Designing an antibody against a Polaribacter Hpt domain

A mostly helical surface that mixes greasy side chains with carboxylates poses a chemical problem: a binder must cover the hydrocarbon without stripping the charges of water and leaving them unpaired. Our target, an Hpt domain-containing protein from Polaribacter (possibly just one domain of it), offers such a site.

The target sequence: MITEQPNFTVIDKMSGGSSDVRVLILEVIKEEFPEEQKEYFYQLEQKNYKKLQEIVHKIKHKISTLGLEESYVIANNYEKNLRKESLELATDFKDILTIIENFVKKIS

The starting antibody Fv: VH: EVQLVESGGGLVQPGGSLRLSCAASGFKFRTTFIHWVRQAPGKGLEWVAYILPVRLHQYYADSVKGRFTISADTSKNTAYLQMNSLRAEDTAVYYCARMIFQWLPGDGNGIIIDYWGQGTLVTVSS VL: DIQMTQSPSSLSASVGDRVTITCRASQSISYFLAWYQQKPGKAPKLLIYSADNLASGVPSRFSGSRSGTDFTLTISSLQPEDFATYYCQQNQTGPVTFGQGTKVEIK

Modelled complex:
């Protein structure tokens, strides 16, 4: 069970303390993540492992950026499983997507 | 393909007004900062203002505060610079440019102004 | 406001020369520095972003480096198409600021 929650530690480091850069990073996440999540579930249904790897890789960057260290390890291992055409950790990854979805809704 | 097309430049008397347009295509306008940067004849580049269209979050150089207003219409993918109380020192080519956030392969991130329009000339003269 | 001091203001060089242009920030800007090339009558074109990352389509003879608050643009072997004015630009904080420019002329 994943209880980790997003935080701004990484974003504030990336922004160098700039509020405008922080806004830019958050707006990019808010704009990109819903489409990435939608595409992930579509490609999961299609069992397109190559596209799944690409999407998980993009979401992994957002996981890291949101300070989700434990979730990043899970996502990284899930990406490796997808290279072997394995869906091991897919349920855990789905839980991570829900955490991010809720955060994106909260900051919208 | 990315396009930014400025329009609305021209000759205006001191104290007059002009409205510049920056028509954008080929990228997600709502989540991209749009900058106005100007260049007086024979001079360097001077930043003027930016806007983030989705939030209408804007910021201005001190030299234009209170006289210029940046705005955006996301339904038309167009940013605007309303220039009032124009002065001779506002004579310049005005460029619009986009600022994007680019994910890098490692831990680094790119925050870059990567594309510029061709500019529109504003001349403020008696 | 962060001041960007660019040097030299101009230089003359021959094709094949190694050219170095320096930009100094008045305070730390981390890696948030870009380099632009501008030819007469044209819009600026991005060369280098985040201090040392080459923009798409830019020849490998261009490179950037950082040492503290000092940033360097290097052209390893100057070509005829490289005669232009070069600007550095910080974008860590608003307002965005540019260096004064360096004009590179053919000797």
């Amino acid at each position: 069970m994943i209880t980790e929650q997003p935080n701004f530690t990484v974003i504030d480091k990336m922004s160098g303390g700039s509020s405008d850069v922080r806004v830019l990073i958050l707006e990019v996440i808010k704009e990109e993540f819903p489409e990435e999540q939608k595409e992930y579930f579509y490609q999961l249904e299609q069992k397109n492992y190559k596209k799944l790897q690409e999407i998980v890789h993009k979401i992994k960057h957002k996981i890291s950026t949101l300070g989700l260290e434990e979730s990043y390890v899970i996502a990284n291992n899930y990406e490796k499983n997808l290279r072997k055409e394995s869906l091991e950790l897919a349920t855990d990854f789905k839980d991570i997507l829900t955490i991010i979805e809720n955060f994106v809704k909260k900051i919208s | 393909e990315v396009q930014l097309v400025e329009s609305g430049g021209g000759l205006v008397q001191p104290g007059g007004s002009l409205r510049l347009s920056c028509a954008a295509s080929g990228f997600k306008f709502r989540t991209t900062f749009i900058h106005w940067v100007r260049q007086a004849p024979g001079k360097g580049l001077e930043w003027v203002a930016y806007i983030l269209p989705v939030r209408l979050h804007q910021y201005y150089a001190d030299s234009v505060k209170g006289r210029f207003t940046i705005s955006a219409d996301t339904s038309k993918n167009t940013a605007y610079l309303q220039m009032n109380s124009l002065r001779a020192e506002d004579t310049a080519v005005y460029y619009c440019a986009r600022m994007i956030f680019q994910w890098l392969p490692g831990d680094g991130n790119g925050i870059i102004i990567d594309y510029w329009g061709q500019g529109t000339l504003v001349t403020v003269s008696s | 406001d962060i001041q960007m001091t660019q040097s030299p203001s101009s230089l003359s060089a021959s094709v094949g020369d190694r050219v170095t242009i320096t930009c100094r920030a008045s305070q730390s800007i981390s890696y948030f520095l870009a380099w632009y090339q501008q030819k007469p009558g044209k819009a600026p074109k991005l060369l280098i972003y985040s201090a040392d990352n080459l923009a798409s389509g830019v020849p490998s003879r261009f490179s950037g480096s950082r040492s503290g608050t000092d940033f360097t643009l290097t052209i390893s072997s100057l070509q005829p198409e490289d005669f232009a004015t070069y600007y550095c630009q910080q974008n860590q904080t608003g307002p965005v600021t540019f260096g004064q420019g360096t004009k590179v002329e053919i000797k």

All structures and binding effects here are model predictions, not experimental findings. H: and L: mark the antibody's heavy and light chains, each numbered sequentially, and unprefixed residues belong to the target. Each variant is built on and compared with the baseline, the best design so far.

We begin with L:N91I in CDR-L3, where L:Asn91 grazes Val21. The binder bearing it is predicted to engage the target about as tightly as the baseline does. The isoleucine finds no lasting partner, so its hydrophobicity apparently goes unused.

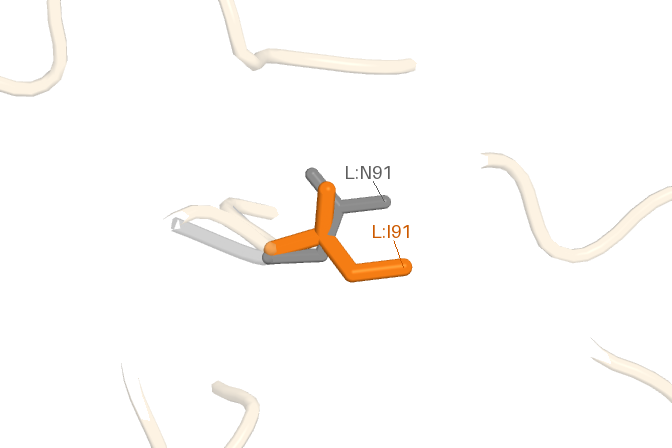
L:N91I, with the old binder overlaid on the new pose and no target residue near enough to draw; close-ups show old side chains gray, new ones orange and target residues blue. Here and below, any dashes link polar atoms that lie close in one sampled model; some don't hold up in repeat predictions, and the text doesn't count them.

In CDR-H2, H:V54Y replaces a valine resting against Glu27. Next to the baseline, this variant is predicted to bind about equally well. The tyrosine keeps that contact and hydrogen bonds to Glu27 and Lys30, but such bonds may only repay the cost of displacing water.

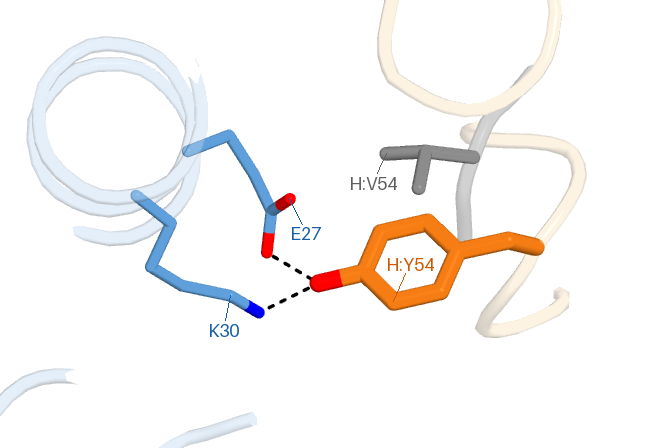
H:V54Y with target Glu27 and Lys30.

Next comes L:T93I, at a CDR-L3 threonine that brushes Ser18. Predicted binding holds. The isoleucine makes no steady contact, which suggests that this position is peripheral.

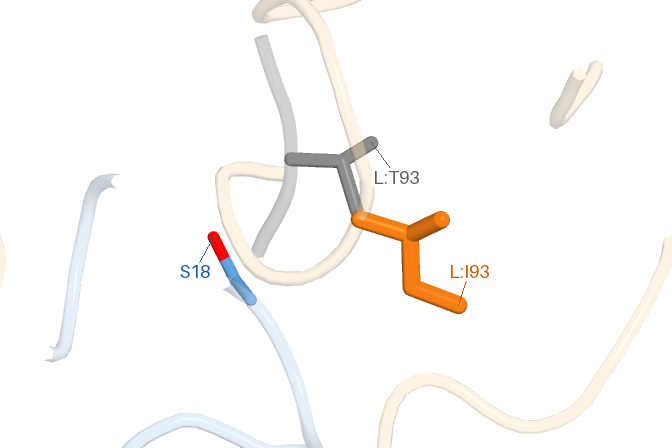
L:T93I with target Ser18.

H:F101D changes a CDR-H3 phenylalanine nestled among Met14, Leu24, Ile25 and Val28. The computed verdict is reduced binding. The variant cannot be placed reliably on the target, but a likely cause is that aspartate removes a broad nonpolar surface and puts a charge among side chains unable to compensate it.

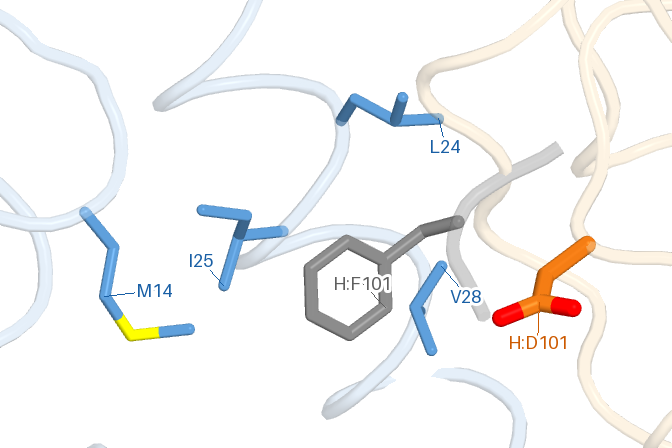
H:F101D overlaid on the earlier pose, with target Met14, Leu24, Ile25 and Val28.

Consider H:W103L in the same loop. H:Trp103 lies against Val28, Ile29, His61, Lys62 and Thr65 and hydrogen bonds to Glu32. The mutation is predicted to hurt binding, and no dependable pose emerges. Hydrophobicity alone seems insufficient, since leucine has neither the indole's breadth nor its NH donor.

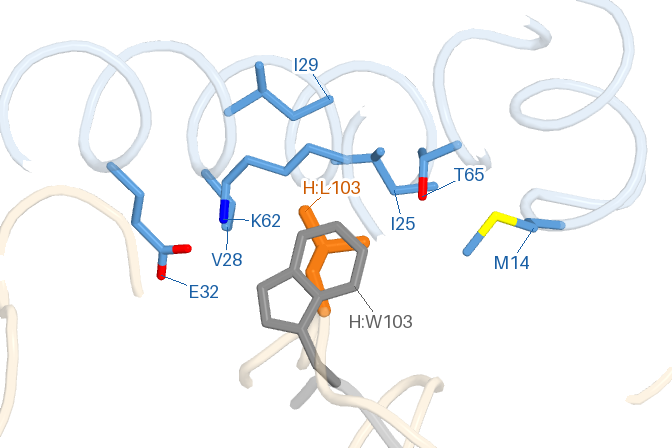
H:W103L with target residues including Val28, Ile29, Glu32, Lys62 and Thr65.

H:N109L alters a CDR-H3 asparagine that leans on Met14. This binder is expected to engage the target less tightly than the baseline does. Its pose is uncertain, and the old contact does not explain the loss, as leucine ordinarily suits methionine. Perhaps the amide helps shape the loop.

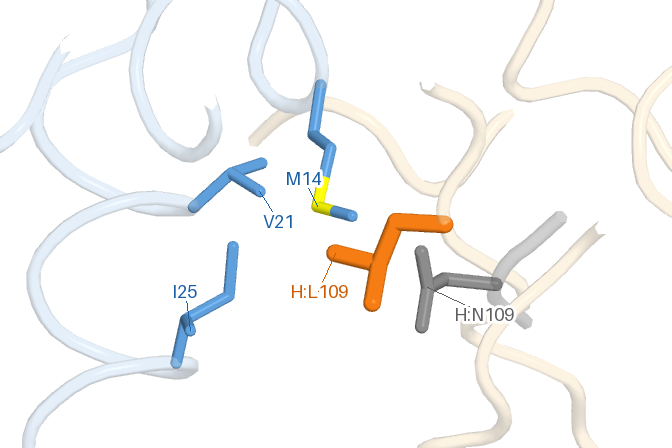
H:N109L with target Met14, Val21 and Ile25.

H:F33D/H:M99L changes two neighbors of Leu24: H:Phe33 in CDR-H1 sits against it, while H:Met99 in CDR-H3 just reaches it. Relative to the baseline, the variant is predicted to bind about equally well. Both new residues only skim Leu24. The ring seems dispensable in this setting, although one mutation could be masking the other.

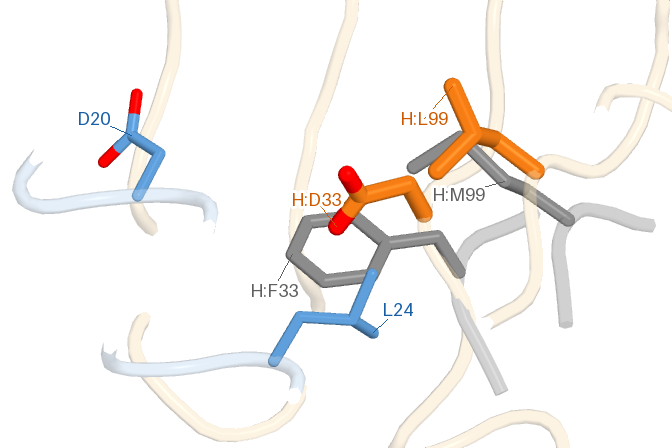
H:F33D/H:M99L with target Asp20 and Leu24.

We turn to H:H57N, at a CDR-H2 histidine that hydrogen bonds to Asp20. Predicted binding improves, and this variant becomes the baseline. The asparagine keeps the bond and also nestles against Asp20, while H:Thr31 gains a hydrogen bond to Glu31 and H:Leu52 meets Leu24. A smaller donor may let the loops settle closer.

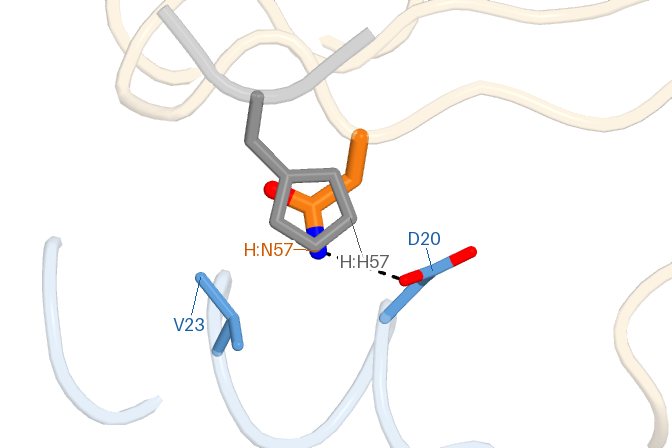
H:H57N with target Asp20 and Val23.

H:F33R replaces the phenylalanine that now contacts Asp20, Val21 and Leu24. The modelled verdict is weaker binding, with no trustworthy pose. Arginine could in principle pair with Asp20, but its long, charged side chain probably fits poorly beside Val21 and Leu24.

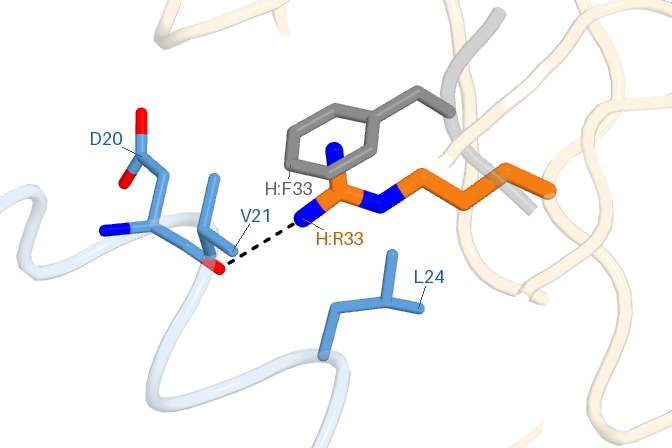
H:F33R with target Asp20, Val21 and Leu24.

Now take L:F32L, at a CDR-L1 ring lying against Met14. It makes little difference to predicted binding. The leucine has no stable contact, so the ring presumably adds little, perhaps because CDR-H3 also covers Met14.

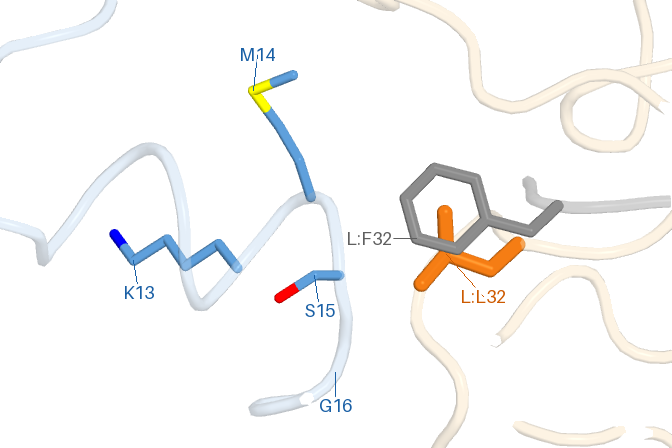
L:F32L with target Lys13, Met14, Ser15 and Gly16.

H:L52G removes a CDR-H2 side chain touching Val23 and Leu24. The binder bearing it is predicted to engage the target more tightly, and it becomes the baseline. Glycine makes no steady contact, but H:Pro53 now meets Leu24, H:Val54 meets Val23 and H:Arg30 lies against Glu27. Removing bulk may let the loop reseat, evidently outweighing the lost salt bridges (H:Arg30 to Glu31, H:Arg55 to Glu27) and the lost bond from H:Thr31 to Glu31.

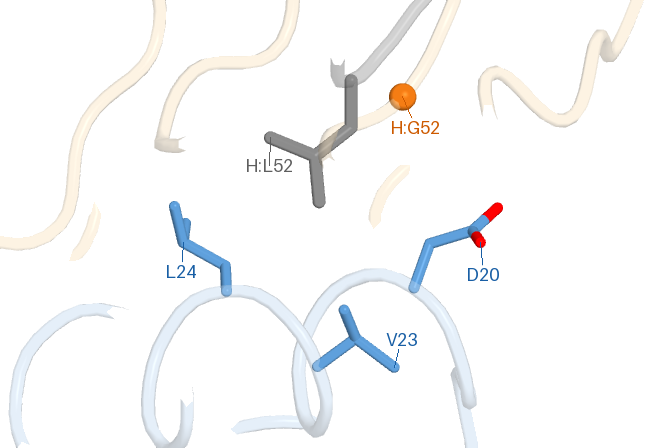
H:L52G with target Asp20, Val23 and Leu24.

H:F33Y adds a hydroxyl to the ring that meets Asp20, Val21 and Leu24. Next to the baseline, the variant is predicted to bind worse. The tyrosine loses Val21, and hydrogen bonds from H:Tyr50 to Asp20 and H:Arg55 to the Ser19 backbone disappear. New links from H:Lys28 to Glu31 and H:Tyr59 to Asp20 apparently fail to compensate. Space here may be limited.

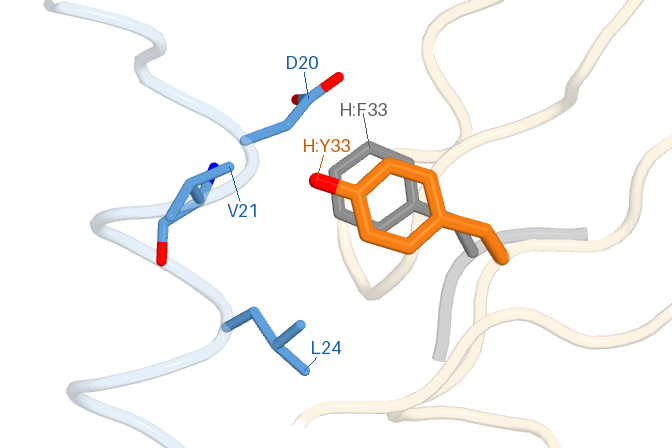
H:F33Y with target Asp20, Val21 and Leu24.

With H:P53I, we exchange the CDR-H2 proline resting on Leu24. Computed binding holds, although the isoleucine has no consistent contact and H:Arg55 loses its bond to the Ser19 backbone. Neither interaction seems decisive.

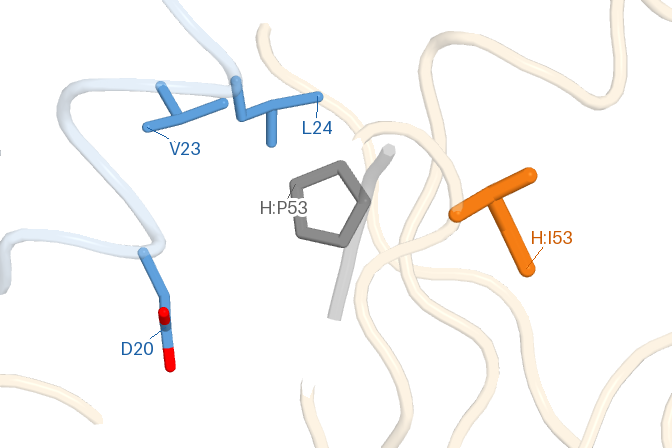
H:P53I with target Asp20, Val23 and Leu24.

H:R30Y/H:F33Y changes two CDR-H1 residues. H:Arg30 forms a salt bridge with Glu27, close to the like-charged Lys30, and H:Phe33 covers Asp20, Val21 and Leu24. The predicted verdict is greatly reduced binding, without a reliable pose. Since H:F33Y alone costs less, losing the arginine's charge pairing probably adds to the damage.

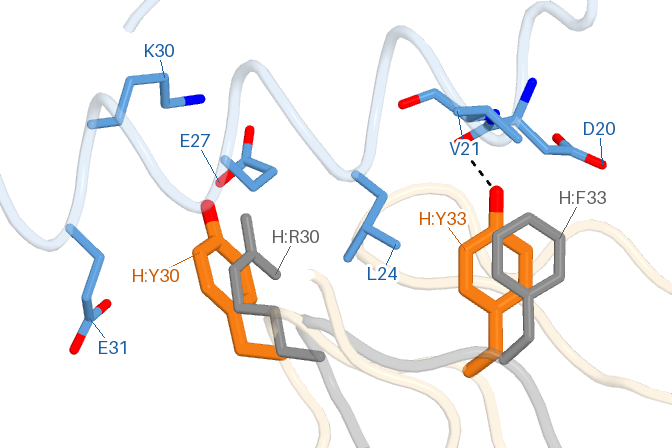
H:R30Y/H:F33Y with target Asp20, Val21, Leu24, Glu27, Lys30 and Glu31.

Let's look at H:T31G, where the CDR-H1 threonine rests against Glu27. It leaves predicted binding about the same. Glycine just brushes Leu24, H:Pro53 gains Val23, H:Arg55 loses its bonds to Ser19, and H:Arg30 no longer rests against Glu27. The threonine itself appears to contribute little.

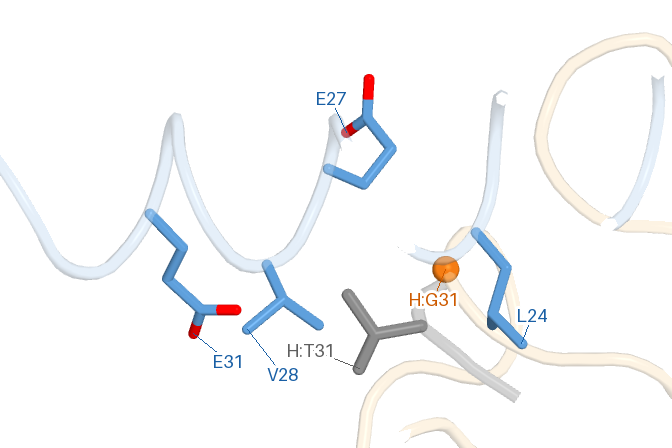
H:T31G with target Leu24, Glu27, Val28 and Glu31.

H:F33W/H:D107L enlarges the ring beside Asp20, Val21 and Leu24 and replaces a CDR-H3 aspartate with no regular target contact. This binder is predicted to engage the target far less tightly than the baseline does. Tryptophan keeps the ring's partners and H:Leu107 finds none, but H:Arg30 and H:Thr31 stop resting against Glu27, and H:Arg55 loses the Ser19 backbone. Crowding would fit the other results at position 33, though H:D107L could also be responsible.

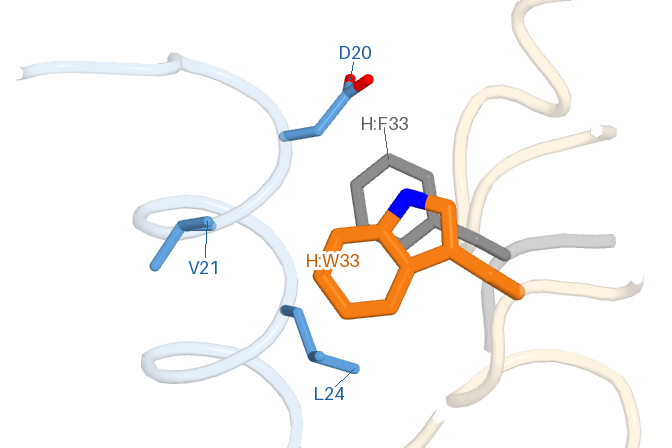
H:F33W with target Asp20, Val21 and Leu24.

H:T31L/H:G108L replaces the threonine against Glu27 and a CDR-H3 glycine with no settled partner. Next to the baseline, the variant is predicted to bind better, and both mutations are kept. H:Leu31 lies against Leu24 and Glu31, while H:Leu108 grazes Met14. H:Lys28 and H:Arg30 gain salt bridges to Glu31, though H:Arg30 no longer lies snugly against Glu27. Added nonpolar cover and charge pairing plausibly help, but neither mutation can be credited alone.

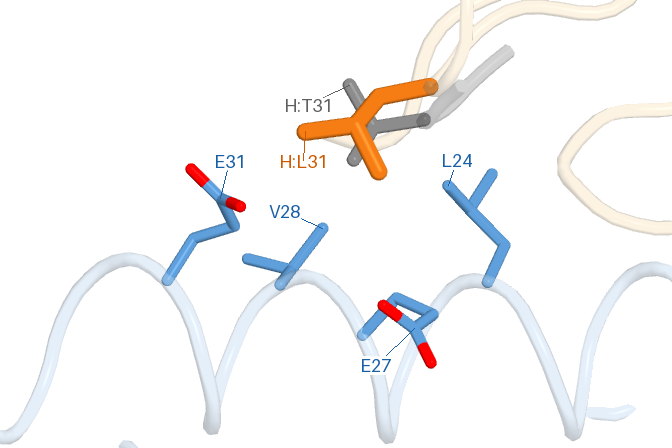
H:T31L with target Leu24, Glu27, Val28 and Glu31.

The best design overall carries H:T31L/H:L52G/H:H57N/H:G108L. It is predicted to bind far better than the start, with moderate confidence in the modelled interface.

Its sequence: VH: EVQLVESGGGLVQPGGSLRLSCAASGFKFRLTFIHWVRQAPGKGLEWVAYIGPVRLNQYYADSVKGRFTISADTSKNTAYLQMNSLRAEDTAVYYCARMIFQWLPGDLNGIIIDYWGQGTLVTVSS VL: DIQMTQSPSSLSASVGDRVTITCRASQSISYFLAWYQQKPGKAPKLLIYSADNLASGVPSRFSGSRSGTDFTLTISSLQPEDFATYYCQQNQTGPVTFGQGTKVEIK

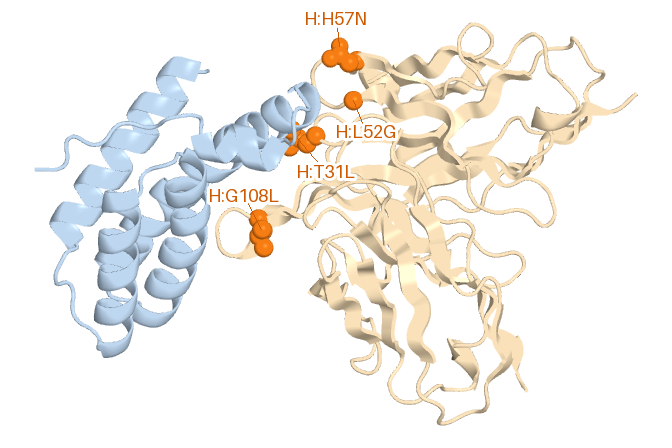
The final complex, with the target pale blue, the binder pale orange and side chains differing from the start as orange spheres.

What does this target want? The predictions favor an interface carried by the heavy chain. H:Phe101 supplies a nonpolar ring for Met14, Leu24, Ile25 and Val28, H:Trp103 adds a broad ring with a donor for Glu32, and H:Asn109 is preferred to leucine beside Met14. Around this core, they favor a compact donor at H:57 for Asp20, glycine at H:52, leucines at H:31 and H:108 as a pair, and positive side chains at H:28 and H:30 facing Glu27 and Glu31.

The predictions argue against putting a charge at H:101, shrinking H:103, or placing anything larger than phenylalanine at H:33. Isoleucines in CDR-L3 and extra hydrogen bonds from H:54 bring no clear predicted gain.